# Walking a nanobody across a bacterial peroxiredoxin

A leucine just past a pair of glycines stood out on the target, a bacterial thioredoxin-dependent peroxiredoxin. It offered a nanobody both a greasy side chain to enclose and a backbone to hydrogen-bond.

Target sequence: MYCSNSAREAFAMSSKTKLKAGMQAPDFTAADANGREYSLEQLRGRKSAALVFLRYAGCPICQLSLQQLKNAHAEFEARNAQVMAFVQSPAQTLLQSGVVSAFPFPIIPDPDERIYKLFGVGSGGLGALLAPRTLQRGIQATLKGHKQGKLEGNTWQLPGDFIVDPQGVLKLARVGRDMGDNLSPDKLLSYL

Starting nanobody: QVQLQESGGGLVQAGDSLRLSCAASGRIFSNYELGWFRQAPGKEREFVAGIRVSTDSTHYADFVKGRFTISRDNVKNTVYLQMNSLKPEDTAVYYCAAVRITGGESGQLFTVYWGQGTQVTVSS

Folding the sequences together gives this model.
């Protein structure tokens, strides 16, 4: 059942099974809004990766999640882990909002959902949008000053969390059950 | 504005089937999702099933486990919930909902319209 750790094997894996802990993570090459490239191959033998799939830059819950990751950044560094956050917002939105320079980790625009699809981070619906956790986290984000901005990308996009070790093996592979269902930084760190 | 009216609830025995209907008045556009929620006494309202107008794709809560099917009729402007193999745990008021996505630029992402609800009671 083992698939290779190359980008070519990641393409082959998209036609097989859902990603699970213990599998080889599909590789990717993607750029942040400034054009700097990132890949899991760059981290091989050197660092773990914490891949956090969010929804879009204007989402208050996503803004709260980014701030929480920023607050925990030193702990990720101490565990030798590269955080990468993915959003459906295009690069221009990220540049115009100043959000890229506000965080010590890359925020990768994926408006075509190429990397979302590669990791199997799919869509929910009405139930995910109106789930109690989604509503509660939306209220929490608003109380902390995060405001609803423009919807970008798929309205129904679910979040996701993945941990990849330096050998390219998934230690965590999970898709959120609702729009508020990203793991906390403490929980993510427990996998490192 | 959209108004929603549920029908088809009632008292049935475990193992029976019921079909709920929700007639919508007003225009339903492609940026809507329609669905069903339920609320049992003393519990929070919970999602049952949804259908996206633009694609007719469907989503179900885990507890449904293939027992319920959501569908809609564009001509009648009606959404249905076919409920099979009913259990006493399915006893609740069932609400139809319509969600219109508004894009977020005004500070509001969506609007929700609710029906009045229809009682479903499943006796053992």

Nothing was measured in a lab: every structure and outcome was computed. Numbering runs sequentially along each chain, without an antibody scheme.

At the start, that leucine, target L126, lay against binder E33, F37, F47 and V99. Nearby target L130 met the binder's framework and third binding loop, CDR3, which also reached the target loop spanning Q148 to W156. Each design below was compared with the incumbent, the best design up to that point.

## G104->S

Placed in the starting design, G104->S seemed strongly unfavorable to predicted binding. This CDR3 glycine had grazed target Q148, G149 and K150, and the serine design could not be placed reliably. Such faint contacts did not explain so large a loss.

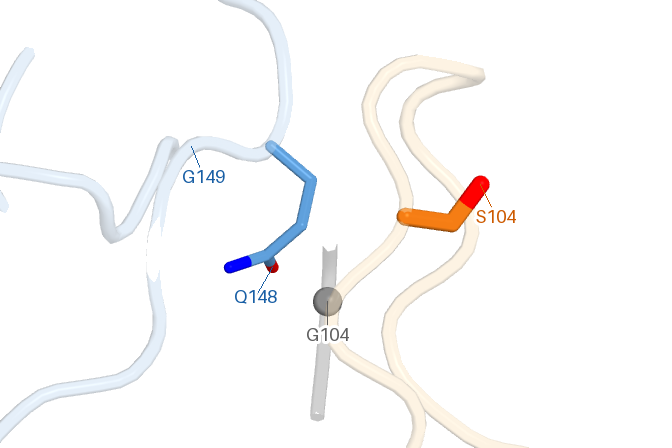
G104->S beside target Q148 and G149, with the old side chain gray, the new one orange and target residues blue. Here and below, any dashes link polar atoms that lie close in one sampled model; the discussion ignores those that don't recur across predictions.

## L109->W

For the L109->W design, the interface was predicted to bind worse. The CDR3 leucine had rested against target Q148 and L151, whereas tryptophan gave no dependable pose. Its rigid double ring may have been too bulky there.

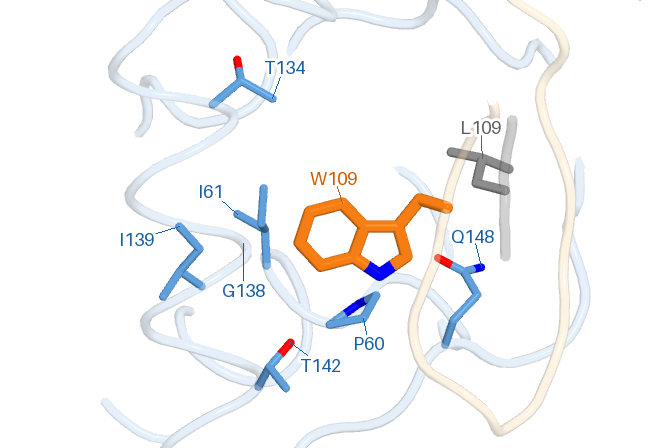
L109->W among target P60, I61, G138 and Q148.

## E33->W/R52->L/A97->I/F110->M

The prediction classed E33->W/R52->L/A97->I/F110->M as affinity-reducing. Binder E33 in CDR1 and R52 in CDR2 had hydrogen-bonded to the backbones of target L126 and G124, respectively, and both leaned on target W156. In CDR3, A97 had brushed target L126, while F110 covered target L129 and L130. The new pose was uncertain. Losing the backbone bonds was a plausible cost, though no swap could be blamed alone.

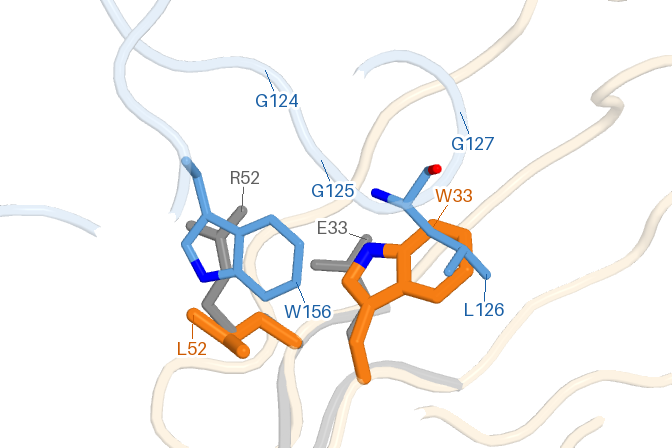
E33->W/R52->L overlaid on the earlier pose, with target G124, L126 and W156.

## T102->N/G104->E

T102->N/G104->E left the binder's modelled hold far looser than the incumbent's. In CDR3, T102 had made no lasting contact and G104 had only skimmed target Q148 to K150. With no trustworthy new pose, the cause remained open.

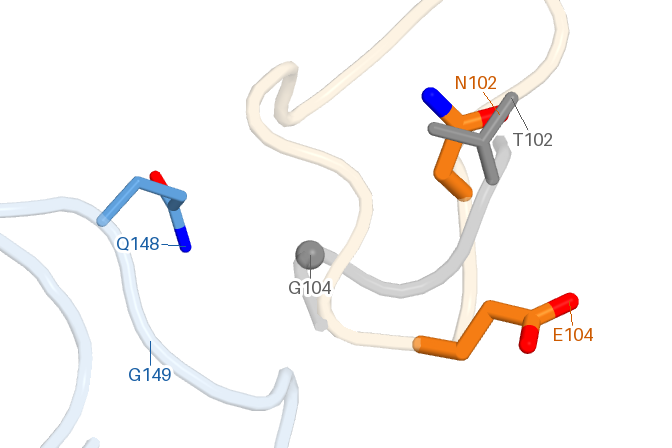
T102->N/G104->E overlaid on the earlier pose, near target Q148 and G149.

## Q108->R

The Q108->R design's predicted binding was stronger than the incumbent's. Both side chains at this CDR3 position merely grazed target Q148, although binder V99 gained packing against target L130. The local contacts did not explain the gain, which may have reflected a shift in the loop. R108 was carried forward.

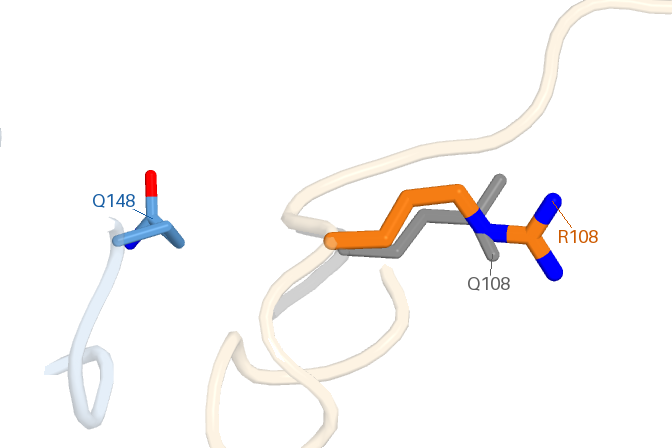
Q108->R beside target Q148.

## T102->N/G104->E/L109->M

Added to the new incumbent, T102->N/G104->E/L109->M appeared unfavorable to computed binding. Of these CDR3 residues, only L109 had packed firmly, against target Q148 and L151. No convincing complex emerged to show what the replacements did, and the set was dropped.

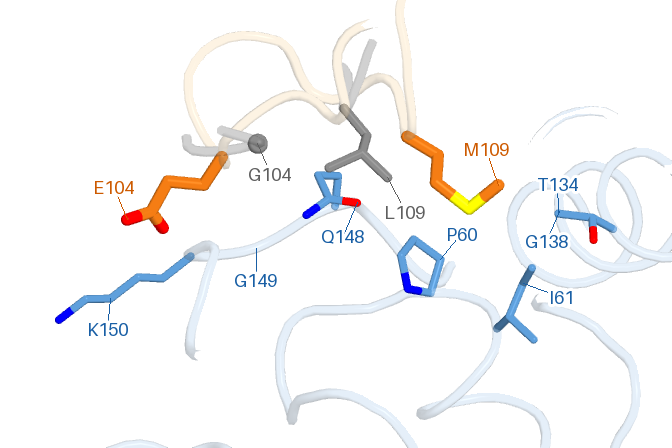
G104->E/L109->M with target P60, I61, Q148 and G149.

## T55->D/V99->A/G104->E/L109->M

With T55->D/V99->A/G104->E/L109->M, the interface was expected to bind better, and all four swaps were kept. Binder position 55, in CDR2, made no steady contact before or after, but CDR3 changed its grip. Its M109 packed against target P60, I61 and G138, where leucine had used target Q148 and L151. Methionine's flexible, unbranched chain may have suited that nonpolar patch. Binder E104 settled against target G149 with a backbone-to-backbone hydrogen bond, which does not itself require an acidic side chain.

The smaller binder A99 gave up valine's packing on target L126 and L130, while binder I101 reached target L129 and binder F110 reached target L135. In exchange, binder G103 lost its backbone bond to target L151, and binder E105 left target K150. Because G104->E/L109->M also appeared in the previous design, their value seemed to depend on the accompanying swaps.

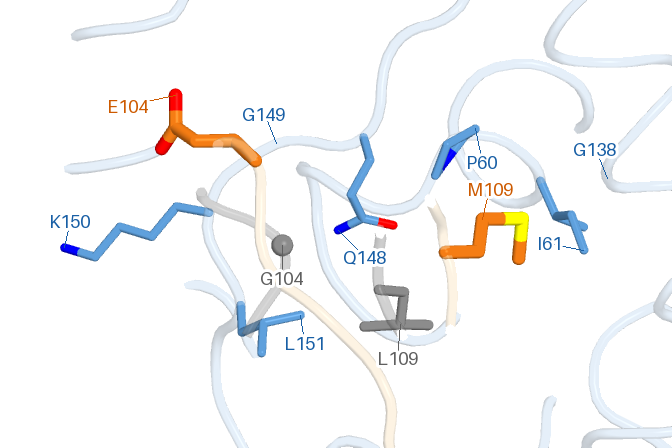
G104->E/L109->M with target P60, I61, G138 and Q148 to L151.

## E33->L/A99->V/E104->G/M109->T

E33->L/A99->V/E104->G/M109->T was classed as sharply lowering predicted affinity. No reliable pose remained. Leucine could not reproduce binder E33's side-chain bond to the target L126 backbone, and threonine was probably short for binder M109's patch around target P60. The other two swaps restored starting residues, so the loss had several possible sources.

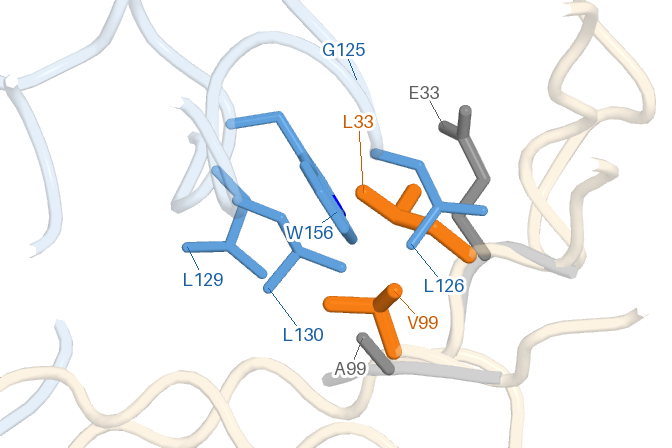
E33->L/A99->V overlaid on the earlier pose, with target L126, L129, L130 and W156.

## L34->F/G35->T/E104->S/R108->F

L34->F/G35->T/E104->S/R108->F made the computed hold much looser. In CDR1, L34 and G35 had lightly touched target L126. In CDR3, E104 had bonded to target G149 and R108 had brushed target Q148. The new design could not be positioned with confidence. Extra bulk beside binder E33 might have disturbed the seat for target L126, but that was not tested separately.

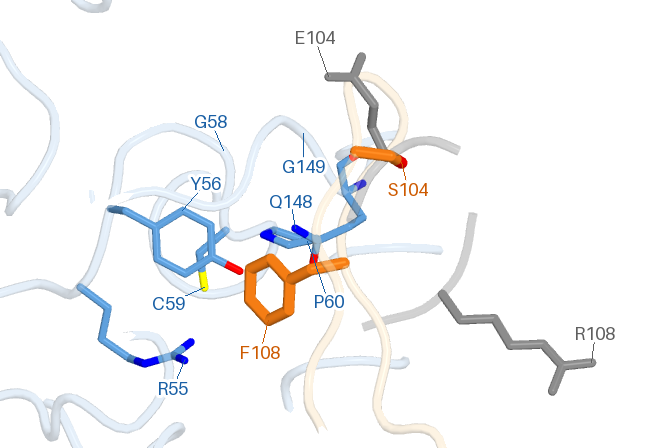
E104->S/R108->F overlaid on the earlier pose, near target Y56, P60, Q148 and G149.

## N31->L/F110->I

Binding of the N31->L/F110->I design was modelled as far weaker than the incumbent's. N31 in CDR1 had skimmed target W156, while binder F110 had spread across target L129, L130 and L135. Either a greasy residue at the rim or the loss of the ring could have mattered, and the uncertain pose could not distinguish them.

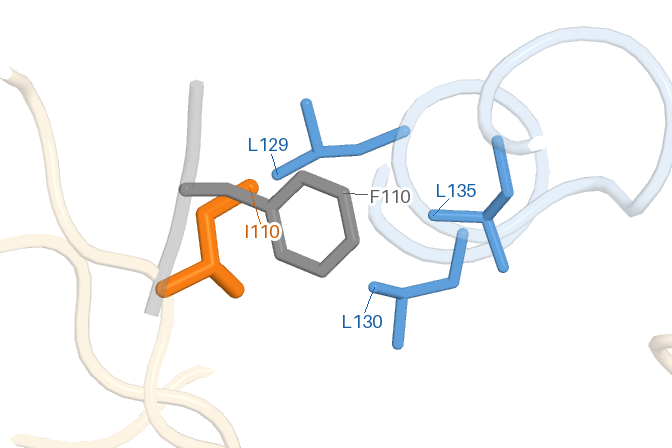
F110->I facing target L129, L130 and L135.

## F29->P/T102->N/V112->K

In the incumbent, F29->P/T102->N/V112->K seemed favorable to predicted binding, and all three were retained. Position 29 in CDR1 had no steady contact either way. Binder T102 had grazed target Q148 and L151, whereas N102 hydrogen-bonded through its backbone to that glutamine. Binder K112 preserved valine's packing on target L130, presumably through the hydrocarbon stretch of lysine, and binder A99 now packed there too. T102->N had featured in two losing designs, so the new bond could not simply take the credit.

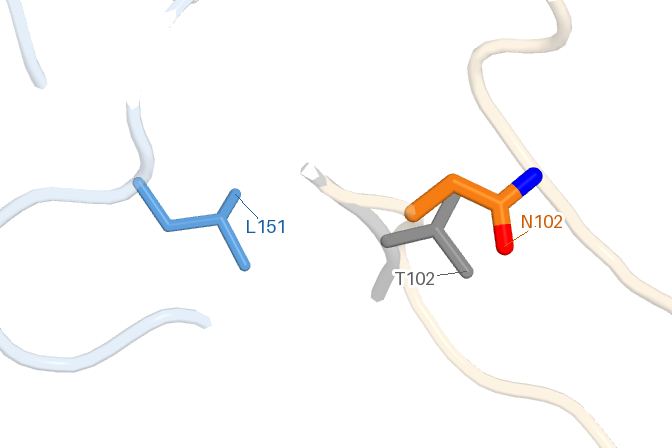
T102->N near target L151.

## E33->N/E104->S/M109->T

For E33->N/E104->S/M109->T, the modelled interface bound much worse. The swaps struck three places: binder E33 on target G125, L126 and W156, binder E104 on target G149 and K150, and binder M109 on target P60 and G138. Each replacement was shorter and may have lacked the reach, though no credible pose was available to check.

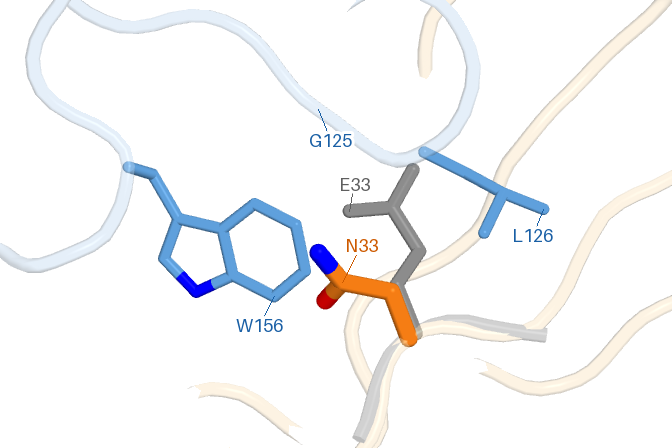
E33->N overlaid on the earlier pose, with target G125, L126 and W156.

## M109->T

On its own, M109->T was classed as affinity-reducing in the prediction. Methionine had nestled against target P60 and G138, but threonine only brushed target P60 and Q148. This single swap suggested that a short, polar, branched side chain could not fill the patch, and M109 stayed.

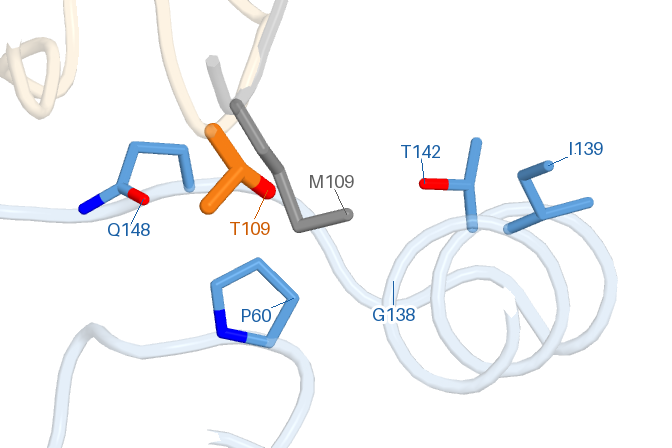
M109->T among target P60, G138 and Q148.

## A99->V

A99->V left the predicted hold looser than the incumbent's. Alanine had packed against target L130, whereas valine leaned on target L126. Binder H59 gained contact with target G125, but binder K112 lost its packing on target L130. This reversal supported alanine in its own right, perhaps because a small residue let CDR3 sit closer to the target helix.

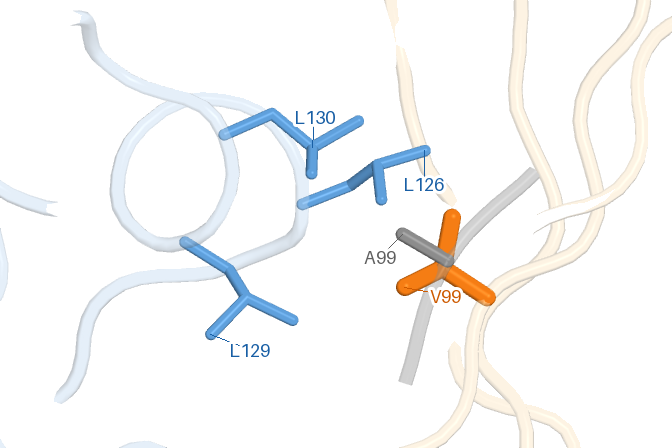
A99->V beside target L126, L129 and L130.

## L34->V/R52->F/H59->Y/G103->R

The computed binding of L34->V/R52->F/H59->Y/G103->R was far weaker than the incumbent's. Binder L34, H59 and G103 had made only glancing contacts, but binder R52 had bonded to the target G124 backbone and lain against target W156. Phenylalanine could not donate that bond. This was one possible cause among four swaps, with the new pose unresolved.

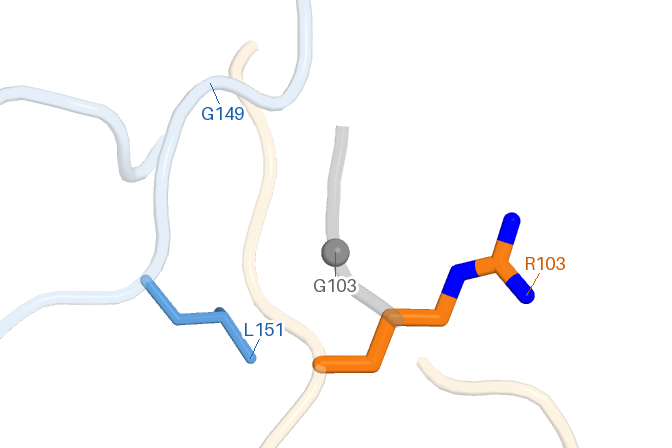
G103->R overlaid on the earlier pose, near target G149 and L151.

## I101->V/F110->I

Introduced into the incumbent, I101->V/F110->I appeared favorable to modelled binding, and both swaps were adopted. Binder V101 kept isoleucine's contacts with target L129 and T155. Binder I110 held target L129 but gave up the ring's packing on target T134 and L135. Reduced contact did not explain the gain, although two smaller CDR3 residues may have fitted together better around target L129. The earlier loss with N31->L/F110->I therefore did not mean that the ring was essential.

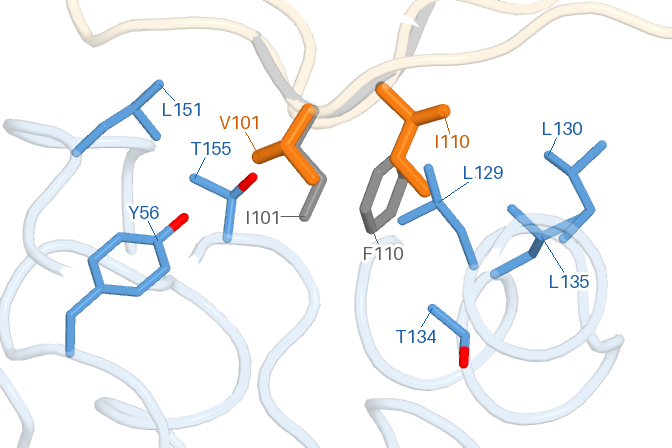
I101->V/F110->I with target L129, T134, L135 and T155.

## I110->R

The I110->R interface was predicted to bind far worse. Isoleucine had rested on target L129, and the arginine design found no secure placement. A charge was probably costly to bury in this leucine-rich part of the target.

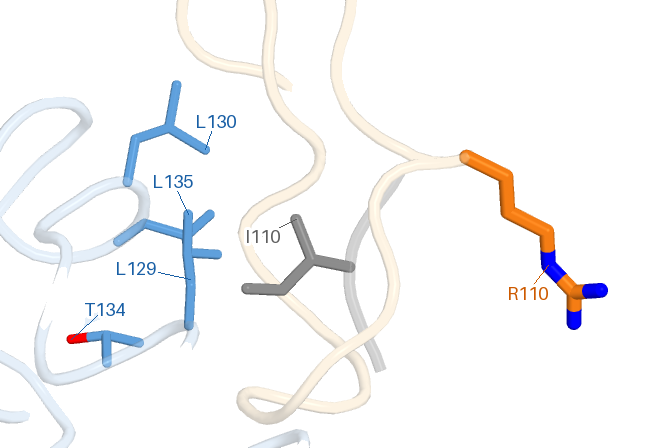
I110->R overlaid on the earlier pose, facing target L129, L130, T134 and L135.

## R52->K/A98->W/A99->Y

R52->K/A98->W/A99->Y was classed as greatly reducing expected affinity. In CDR3, A98 had grazed target L126 and A99 had packed against target L130, so two large rings may have crowded the interface. Lysine kept binder R52's charge but lacked the flat guanidinium group suited to target G124 and W156. No dependable pose separated these explanations.

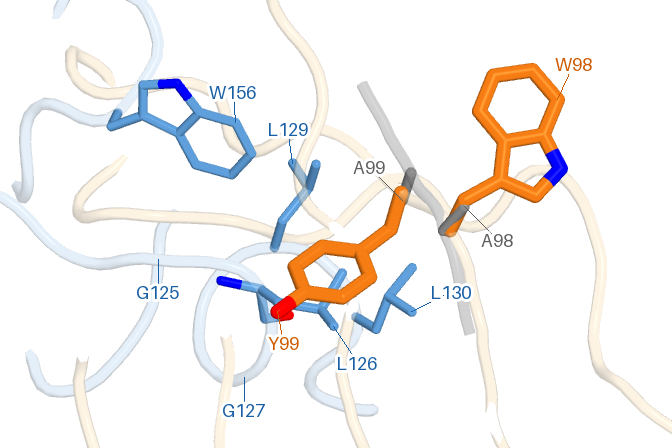
A98->W/A99->Y overlaid on the earlier pose, with target L126, L129, L130 and W156.

## The resulting nanobody and the target's preferences

The best design carried F29->P/T55->D/V99->A/I101->V/T102->N/G104->E/Q108->R/L109->M/F110->I/V112->K. It was predicted to bind far better than the start, with a confidently modelled interface.

Final sequence: QVQLQESGGGLVQAGDSLRLSCAASGRIPSNYELGWFRQAPGKEREFVAGIRVSDDSTHYADFVKGRFTISRDNVKNTVYLQMNSLKPEDTAVYYCAAARVNGEESGRMITKYWGQGTQVTVSS

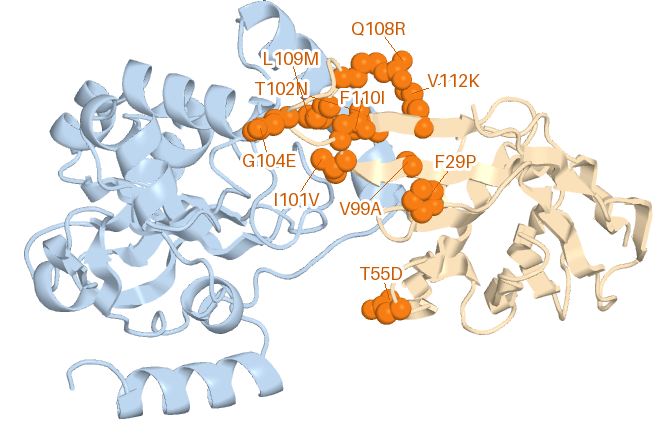
The whole final complex, with the target pale blue, the binder pale orange and side chains that differ from the start as orange spheres.

The predictions favored a largely nonpolar cradle for target L126, L129 and L130. The binder's framework aromatics F37, F47 and W114, never varied, formed one side. CDR3 supplied the other through a small A99, modest aliphatic residues at 101 and 110, and the long side chain of K112.

Around that core, the favored designs hydrogen-bonded to exposed target backbone: binder E33 to target L126, binder R52 to target G124 and, finally, binder E104 to target K150. Binder N102 added a bond from its own backbone to target Q148, although none of these four binder residues was tested in isolation. At binder 109, the predictions preferred a long, flexible hydrophobe reaching target P60, I61 and G138.

In the backgrounds tried, single swaps argued against serine at binder 104, tryptophan or threonine at 109, valine at 99 and arginine at 110. Combined swaps warned, less specifically, against replacing binder E33 or R52 and against crowding the cradle with large rings.